Substitutions in an antibody Fv designed against a pyridine nucleotide-disulphide oxidoreductase domain

The target was a pyridine nucleotide-disulphide oxidoreductase dimerisation domain-containing protein from Pseudomonadota.

Target sequence: MFTNPPLARVGLSESEARRQGIAVRVAKLPMRNVLRTQATDKTGGFMKVVVAANTDRILGFTMIGSEAGEVMAVIQTAMLAELPHAKLRDAVIAHLTVAEGLGPLLAGVTAQTDLDAVASY

Starting Fv, numbered sequentially along each chain: VH: EVQLVESGGGLVQPGGSLRLSCAASGFTYSDDDMHWVRQAPGKGLEWVASIGLFSGRTYYADSVKGRFTISADTSKNTAYLQMNSLRAEDTAVYYCARDDIELPSDDYFAYWGQGTLVTVSS VL: DIQMTQSPSSLSASVGDRVTITCRASQSTSNGVAWYQQKPGKAPKLLIYSDSSLLSGVPSRFSGSRSGTDFTLTISSLQPEDFATYYCQQLFRSPDTFGQGTKVEIK

The two are predicted to dock like this:
Amino acid sequence: MFTNPPLARVGLSESEARRQGIAVRVAKLPMRNVLRTQATDKTGGFMKVVVAANTDRILGFTMIGSEAGEVMAVIQTAMLAELPHAKLRDAVIAHLTVAEGLGPLLAGVTAQTDLDAVASY
Amino acid sequence: EVQLVESGGGLVQPGGSLRLSCAASGFTYSDDDMHWVRQAPGKGLEWVASIGLFSGRTYYADSVKGRFTISADTSKNTAYLQMNSLRAEDTAVYYCARDDIELPSDDYFAYWGQGTLVTVSS
Amino acid sequence: DIQMTQSPSSLSASVGDRVTITCRASQSTSNGVAWYQQKPGKAPKLLIYSDSSLLSGVPSRFSGSRSGTDFTLTISSLQPEDFATYYCQQLFRSPDTFGQGTKVEIK
Repeated sequence: MFTNPPLARVGLSESEARRQGIAVRVAKLPMRNVLRTQATDKTGGFMKVVVAANTDRILGFTMIGSEAGEVMAVIQTAMLAELPHAKLRDAVIAHLTVAEGLGPLLAGVTAQTDLDAVASY
Repeated sequence: EVQLVESGGGLVQPGGSLRLSCAASGFTYSDDDMHWVRQAPGKGLEWVASIGLFSGRTYYADSVKGRFTISADTSKNTAYLQMNSLRAEDTAVYYCARDDIELPSDDYFAYWGQGTLVTVSS
Repeated sequence: DIQMTQSPSSLSASVGDRVTITCRASQSTSNGVAWYQQKPGKAPKLLIYSDSSLLSGVPSRFSGSRSGTDFTLTISSLQPEDFATYYCQQLFRSPDTFGQGTKVEIK
């Protein structure tokens, strides 16, 4: 029997945000793209973030991967502080931590073209 | 092996009630969203209700709001649809469906049960 | 609500034909569309998510694309096992909306 990578989740899923009528931007980063996971050879999983398109607030976070709970705690703290995602994106998180992946993840939020959805909300 | 199994369908008179069950097995993670989708005979698919298994939040189509209640018991890996005040237009095959949290993009209905028939007639 | 208008409602084609099915959303969407296949007496199966991403195990003859509010499912070379009804679905905004379906019949 193989062990599965840990799952951590906080806030709204993408579909829940849509069902509440919230326009969202979504980004995803495979764990293999996080340098720490390569160093530890624990490359399974992903990070996914849901951001409100009109307020830039983080609405939710889902992670399957090494240290998922610890990375989620960073997101949860940012959500409590109502931090715009760009502030967390630009934070200097310690090199060679799994949480360092939050920078590239949040940078991906602007890659989604969501102009029509934002206009609708 | 991943499996969704619906049960509880049957024949009921207008104004009556039924409770549908959707038993899930074989899933690695227990906090995907669960959905009910119905299909009237010879017709297309219609979304009915959803529950976020992690959050407990519920969502309903306008056609069933106030009459149907979706719920889940995560200790039994089972979702339910309590259907009250049934009408003839509720006659359909009711499918349960589930997201796959591991899909790389948008939460789509990746897994479906085989459905249970509900017939509402006098 | 976002309506998904699917066309054609039915079509007949021969094995080997290229088949194209279109959905049009009543409003602009930022999120991808899913495509489902449903054979008679069976539950739907997810084929494509996010407009164009094939689910693992789906044959490469299936493809999806988007142009504005028009979404297309294409079967490049129709096989006997492809006769079915196909549905598009949007999850951009609640309520989740399916197209009316397109029945593909093999001649």

All structures and all effects of sequence changes were computed predictions, and none was measured.

Trial 1. The substitution T28P was made in heavy-chain CDR-H1, where the threonine rested against target N4. It was predicted to weaken binding relative to the starting design, which remained the current lead. Proline kept no stable contact with the target. Losing the N4 contact, or restricting the loop's backbone with the proline ring, may have been responsible.

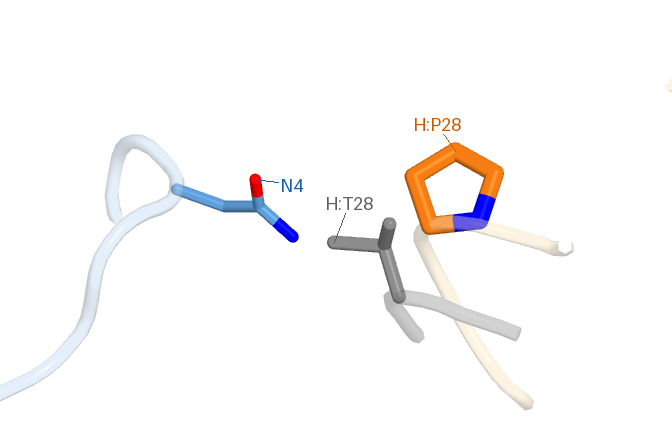
Heavy-chain T28P beside target N4, with the old side chain in gray, the new one in orange and target residues in blue. Dashes in these pictures mark polar contacts in a single prediction; only those that persist from model to model count as bonds in the text.

Trial 2. Light-chain L91D replaced a CDR-L3 leucine that only grazed target R18 and R19. Predicted binding was essentially unchanged, and the substitution was not kept. The aspartate brushed R18 but formed no salt bridge, suggesting that it was poorly placed to exploit the nearby positive charges.

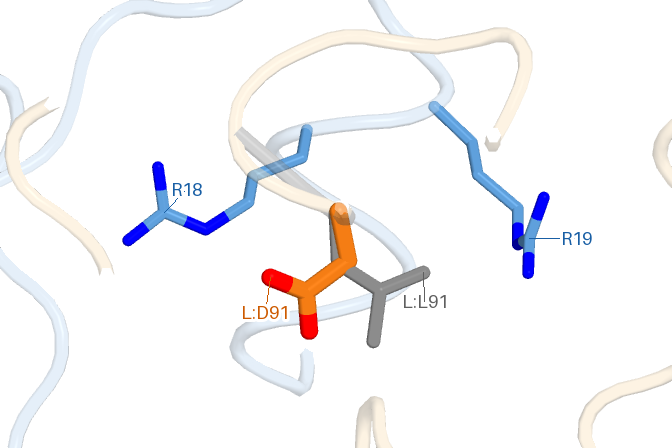
Light-chain L91D with target R18 and R19.

Trial 3. Two heavy-chain substitutions were combined, G52N in CDR-H2 and E102F in CDR-H3. The glycine had made marginal contact with target E16, and the glutamate with target K28, F46 and I64. The modelled interaction got stronger, and this design became the current lead. Heavy-chain N52 lay against target E16 and hydrogen-bonded to it, while heavy-chain F102 packed against target F46 and I64 and made a backbone hydrogen bond to K28. Its neighbour, heavy-chain I101, left target T62 and engaged those same residues. An aromatic ring plausibly suited this hydrophobic strand surface better than a carboxylate, and an amide can donate a hydrogen bond to glutamate, but the trial did not separate the two contributions.

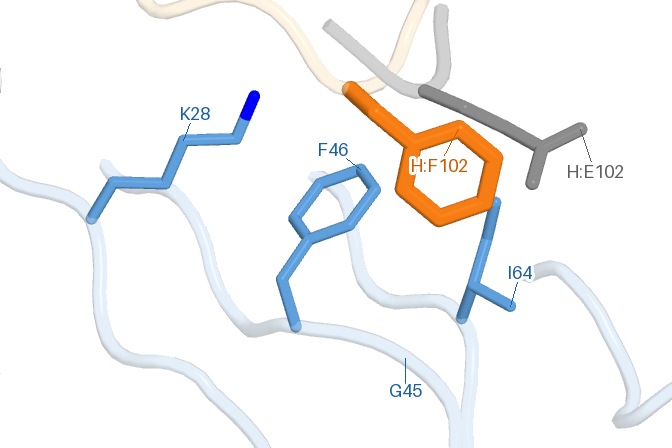
Heavy-chain E102F with target K28, G45, F46 and I64.

Trial 4. Heavy-chain Y59H altered a CDR-H2 tyrosine that lay across E16, R19 and Q20 of the target helix and hydrogen-bonded to E16 and Q20. The predicted effect was negative, so the tyrosine stayed. Histidine retained only the packing against R19. Its shorter side chain probably could not span the same stretch of helix.

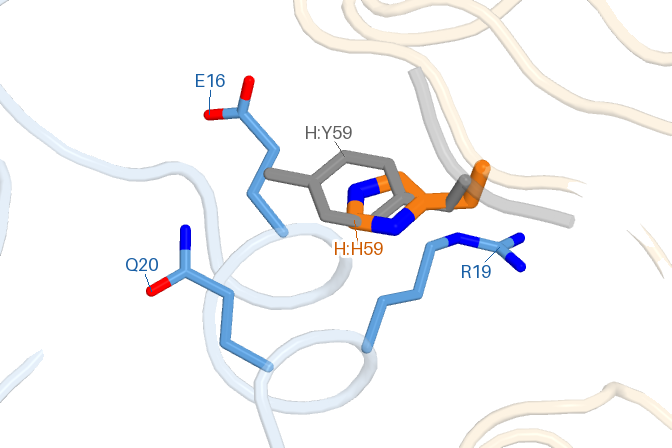
Heavy-chain Y59H with target E16, R19 and Q20.

Trial 5. In CDR-H1, heavy-chain Y29S replaced a tyrosine that hydrogen-bonded to the backbone of target P5 and packed against target L7 and I64. This variant was predicted to bind far worse and was discarded. Serine made only glancing contact with L7. It preserved a hydroxyl group, but apparently lacked both the reach to find P5 and the ring to cover the hydrophobic residues.

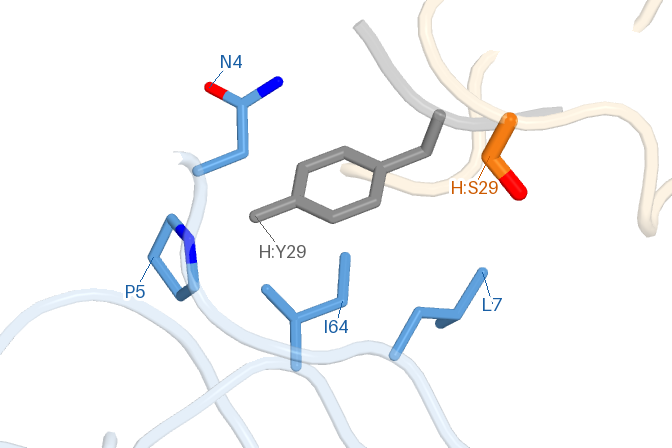
Heavy-chain Y29S with target N4, P5, L7 and I64.

Trial 6. Light-chain S30A removed the hydroxyl from a CDR-L1 serine that sat against target D116. The modelled interaction was about as strong as before, and the current lead stood. Alanine scarcely reached D116, so this peripheral contact appeared to contribute little.

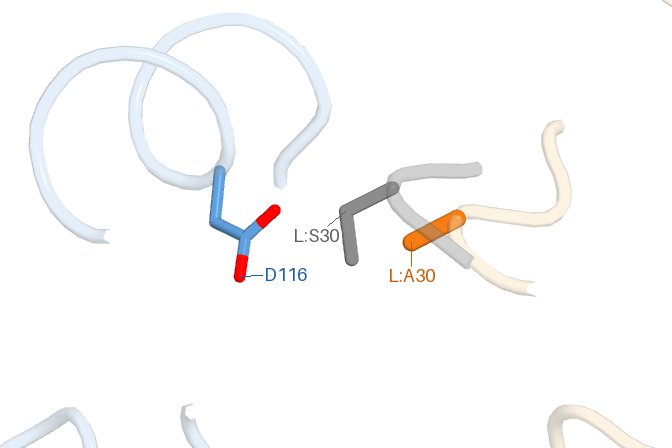
Light-chain S30A with target D116.

Trial 7. Heavy-chain F102L and D107L were introduced together in CDR-H3. The phenylalanine had packed against target F46 and I64, with a backbone hydrogen bond to K28, and the aspartate had formed a hydrogen bond to target S15 and a salt bridge to R19. The pair was predicted to weaken binding and was not carried forward. Heavy-chain L102 kept only the F46 contact, and heavy-chain L107 settled against target E14, S15 and R18. Elsewhere, heavy-chain Y29 and Y59 lost their hydrogen bonds to target P5 and Q20, respectively. This trial alone could not show which substitution was responsible.

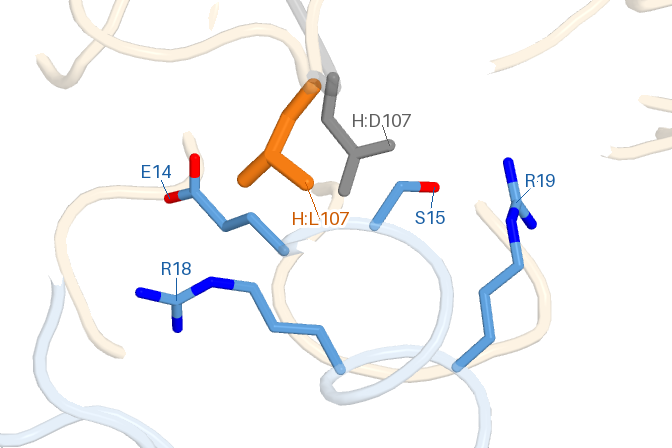
Heavy-chain D107L with target E14, S15, R18 and R19.

Trial 8. Heavy-chain R57H changed a CDR-H2 arginine that leaned on target L12 and formed a salt bridge with target E16. The predicted effect was neutral, and arginine was retained. Histidine gave up the L12 contact but hydrogen-bonded to E16, which may have been an adequate replacement for the charge pair.

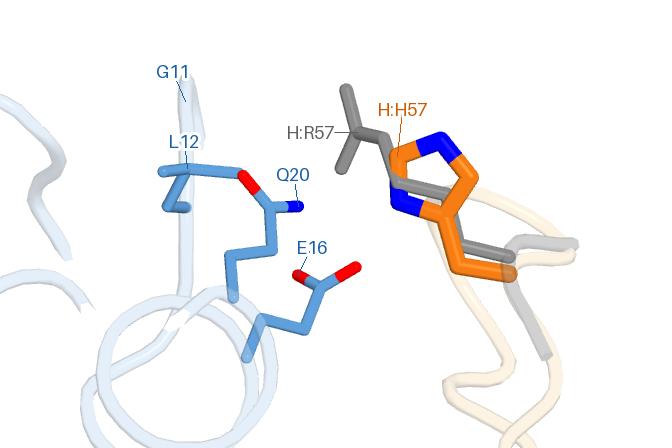
Heavy-chain R57H with target G11, L12, E16 and Q20.

Trial 9. The CDR-H2 substitution heavy-chain S50G removed a small side chain that touched target R19. Predicted binding hardly moved, leaving the current lead in place. Glycine had no persistent target contact, and heavy-chain Y59 lost its hydrogen bond to target Q20. Neither interaction therefore seemed essential.

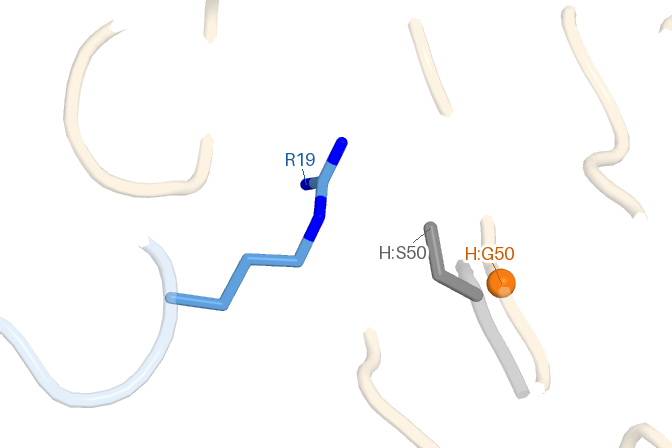
Heavy-chain S50G with target R19.

Trial 10. Heavy-chain Y29F in CDR-H1 was paired with heavy-chain S55D in CDR-H2. The tyrosine had hydrogen-bonded to the target P5 backbone and covered L7 and I64, while the serine had hydrogen-bonded to target E16. The modelled interaction became much weaker, and both substitutions were dropped. The Fv shifted on the target: heavy-chain F29 had no lasting contact, heavy-chain D55 formed a salt bridge with target R9, and heavy-chain N52 and Y59 no longer packed against target E16. Removal of the tyrosine hydroxyl, a new negative charge near E16, or both could have displaced the Fv.

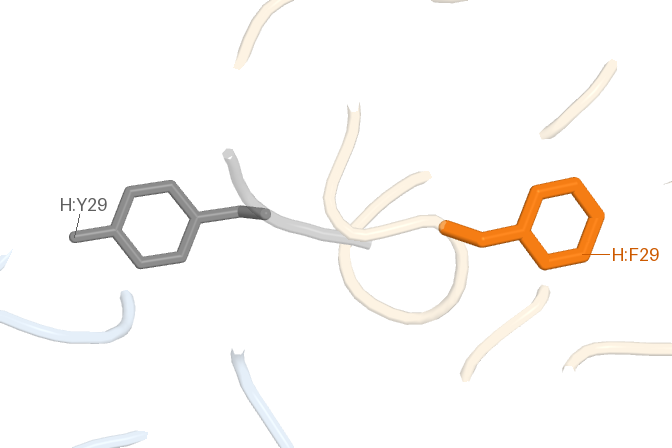
Heavy-chain Y29F, with the previous binder overlaid on the new pose and no target residue near enough to be drawn.

Trial 11. Heavy-chain D107L was tested alone, again replacing the aspartate that hydrogen-bonded to target S15 and paired with target R19. It was predicted to strengthen binding and became part of the current lead. Leucine packed against target E14 and S15, and heavy-chain D106 gained a salt bridge to target K28, although several CDR-H3 hydrogen bonds were lost. Nonpolar packing at the start of the helix may have been worth more than the polar contacts of a carboxylate, which is costly to strip of water. The result also pointed to F102L as the liability in trial 7, presumably because leucine covered less of the hydrophobic surface at target F46 and I64.

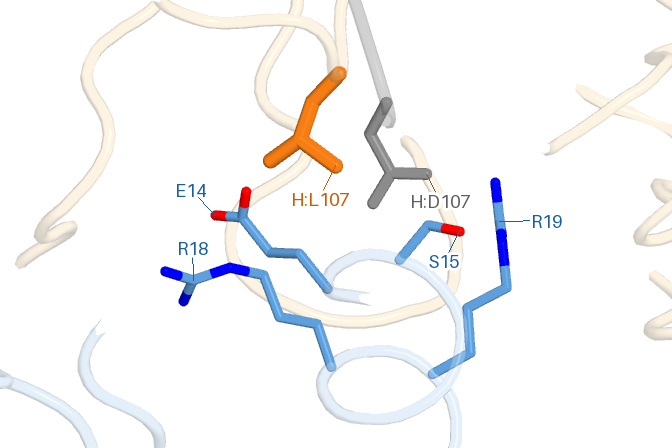
Heavy-chain D107L with target E14, S15, R18 and R19.

Trial 12. Heavy-chain Y59P returned to the CDR-H2 tyrosine, which in the current lead packed against target E16 and R19. The variant was predicted to bind worse and was set aside. Like histidine in trial 4, proline touched only R19. Both results were consistent with a need for a side chain large enough to reach E16 as well, although proline may also have strained the backbone.

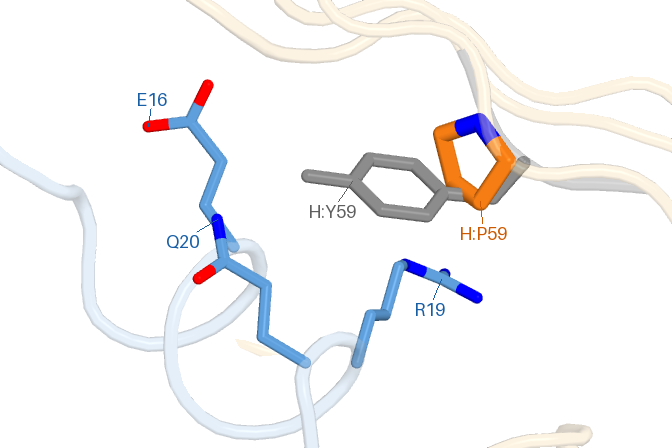
Heavy-chain Y59P with target E16, R19 and Q20.

Trial 13. Heavy-chain N52D converted the CDR-H2 amide resting against target E16 into a carboxylate of similar shape. The predicted effect on binding was negative, and asparagine was kept. Aspartate gained a salt bridge to target R9 but still lay against the negatively charged E16. That repulsion probably outweighed the new charge pair, and the loss of the salt bridge between heavy-chain D106 and target K28 may have added to the cost.

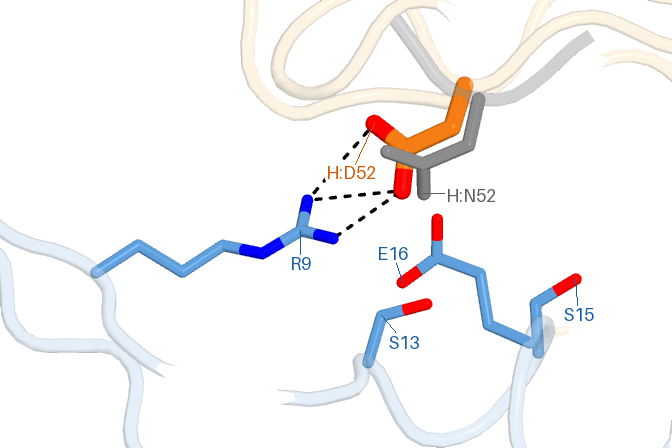
Heavy-chain N52D with target R9, S13, S15 and E16.

Trial 14. Heavy-chain L103G removed the side chain of a CDR-H3 residue that engaged the target through a backbone hydrogen bond to K28. The modelled interaction got weaker, so the current lead was unchanged. Glycine preserved that bond, but heavy-chain I101 and D106 lost their bonds to target K28, and heavy-chain F102 lost its packing against target F46. The leucine may have helped to hold the loop in a shape that presented these neighbours to the target.

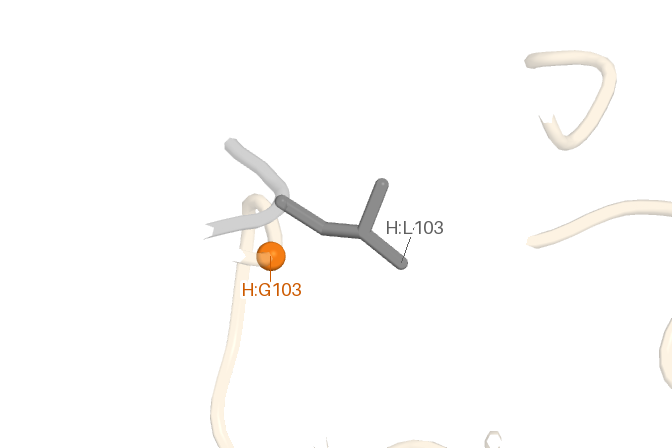
Heavy-chain L103G, with no target residue near enough to be drawn.

Trial 15. Heavy-chain D31I replaced a CDR-H1 aspartate that, in the current lead, only skimmed target R9. This design was predicted to bind better and took over as the current lead. Isoleucine packed against target L7 and made a backbone hydrogen bond to R9. The aspartate had made the same contacts in the starting model, so the gain probably came from a better chemical match, with a hydrophobic side chain now lying against the target leucine.

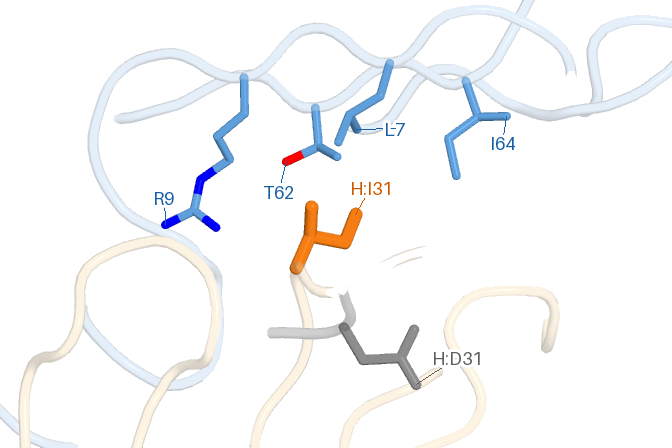
Heavy-chain D31I with target L7, R9, T62 and I64.

Trial 16. Heavy-chain L103I exchanged the CDR-H3 leucine, whose backbone hydrogen-bonded to target K28, for its isomer. The substitution was predicted to weaken binding and was not adopted. The backbone bond persisted, and the contacts offered no explanation. Taken with the glycine variant, the result suggested that loop conformation depended on leucine's particular shape rather than on hydrophobicity alone.

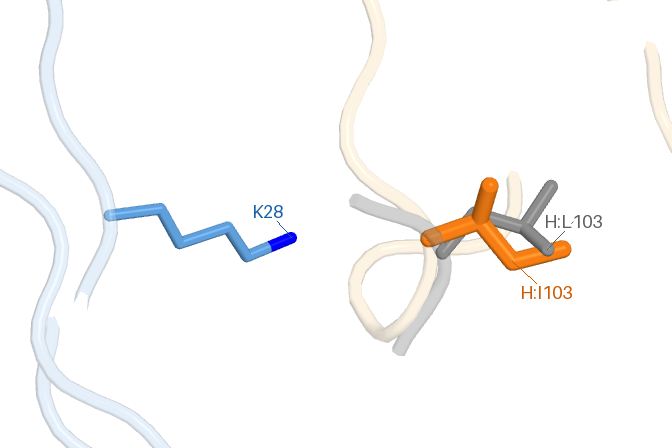
Heavy-chain L103I with target K28.

Trial 17. Heavy-chain R57N replaced the CDR-H2 arginine, which now packed against target E16 and formed a salt bridge with it, while lying near the like-charged target R9. There was no appreciable change in predicted binding, and arginine remained. Asparagine hydrogen-bonded to E16, as histidine had in trial 8. A polar partner for E16 seemed sufficient, perhaps because proximity to R9 offset some of the benefit of a positive charge.

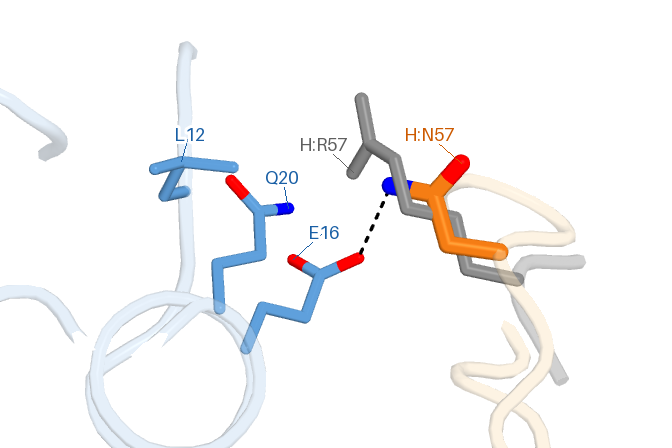
Heavy-chain R57N with target L12, E16 and Q20.

The best design overall came from trial 15 and carried heavy-chain D31I, G52N, E102F and D107L, with the light chain unchanged. It was predicted to bind far better than the starting Fv, and its interface was modelled with confidence.

Final sequence: VH: EVQLVESGGGLVQPGGSLRLSCAASGFTYSIDDMHWVRQAPGKGLEWVASINLFSGRTYYADSVKGRFTISADTSKNTAYLQMNSLRAEDTAVYYCARDDIFLPSDLYFAYWGQGTLVTVSS VL: DIQMTQSPSSLSASVGDRVTITCRASQSTSNGVAWYQQKPGKAPKLLIYSDSSLLSGVPSRFSGSRSGTDFTLTISSLQPEDFATYYCQQLFRSPDTFGQGTKVEIK

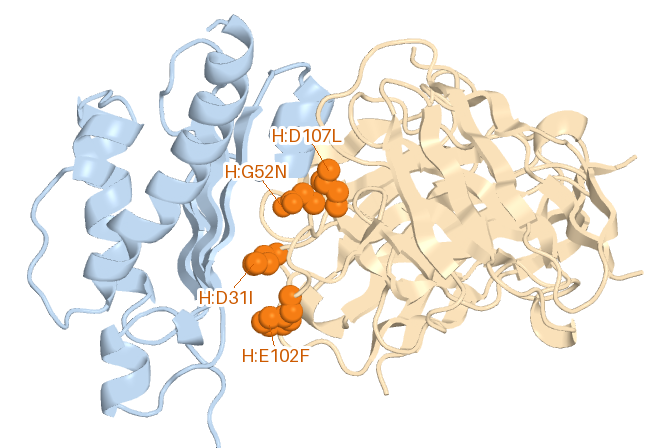
The final complex, with the target in pale blue, the binder in pale orange and side chains that differ from the start as orange spheres.

Overall, the predictions favored hydrophobic cover for the target's strand surface at L7, F46 and I64, supplied by heavy-chain Y29, I31, I101 and F102. Tyrosine at heavy-chain 29 also reached the target P5 backbone, and both variants lacking it were predicted to bind far worse. Smaller side chains at heavy-chain 29 and 102 were disfavored, as was proline in place of heavy-chain T28. Beside this surface, target K28 was held by CDR-H3 backbone hydrogen bonds and a salt bridge from heavy-chain D106, and leucine was preferred to glycine or isoleucine at heavy-chain 103.

On the target helix, the predictions favored leucine over aspartate at heavy-chain 107, against E14 and S15, and tyrosine at heavy-chain 59, spanning E16 and R19. Light-chain D96 maintained a salt bridge to target R19, although it was never varied. Target E16 was well served by hydrogen-bond donors at heavy-chain 52, 55 and 57, with arginine, histidine and asparagine about equivalent at the last. Light-chain 30 and 91 and heavy-chain 50 tolerated the substitutions tried without predicted gain. The predictions argued against adding a carboxylate beside target E16, even one that could form a salt bridge with target R9.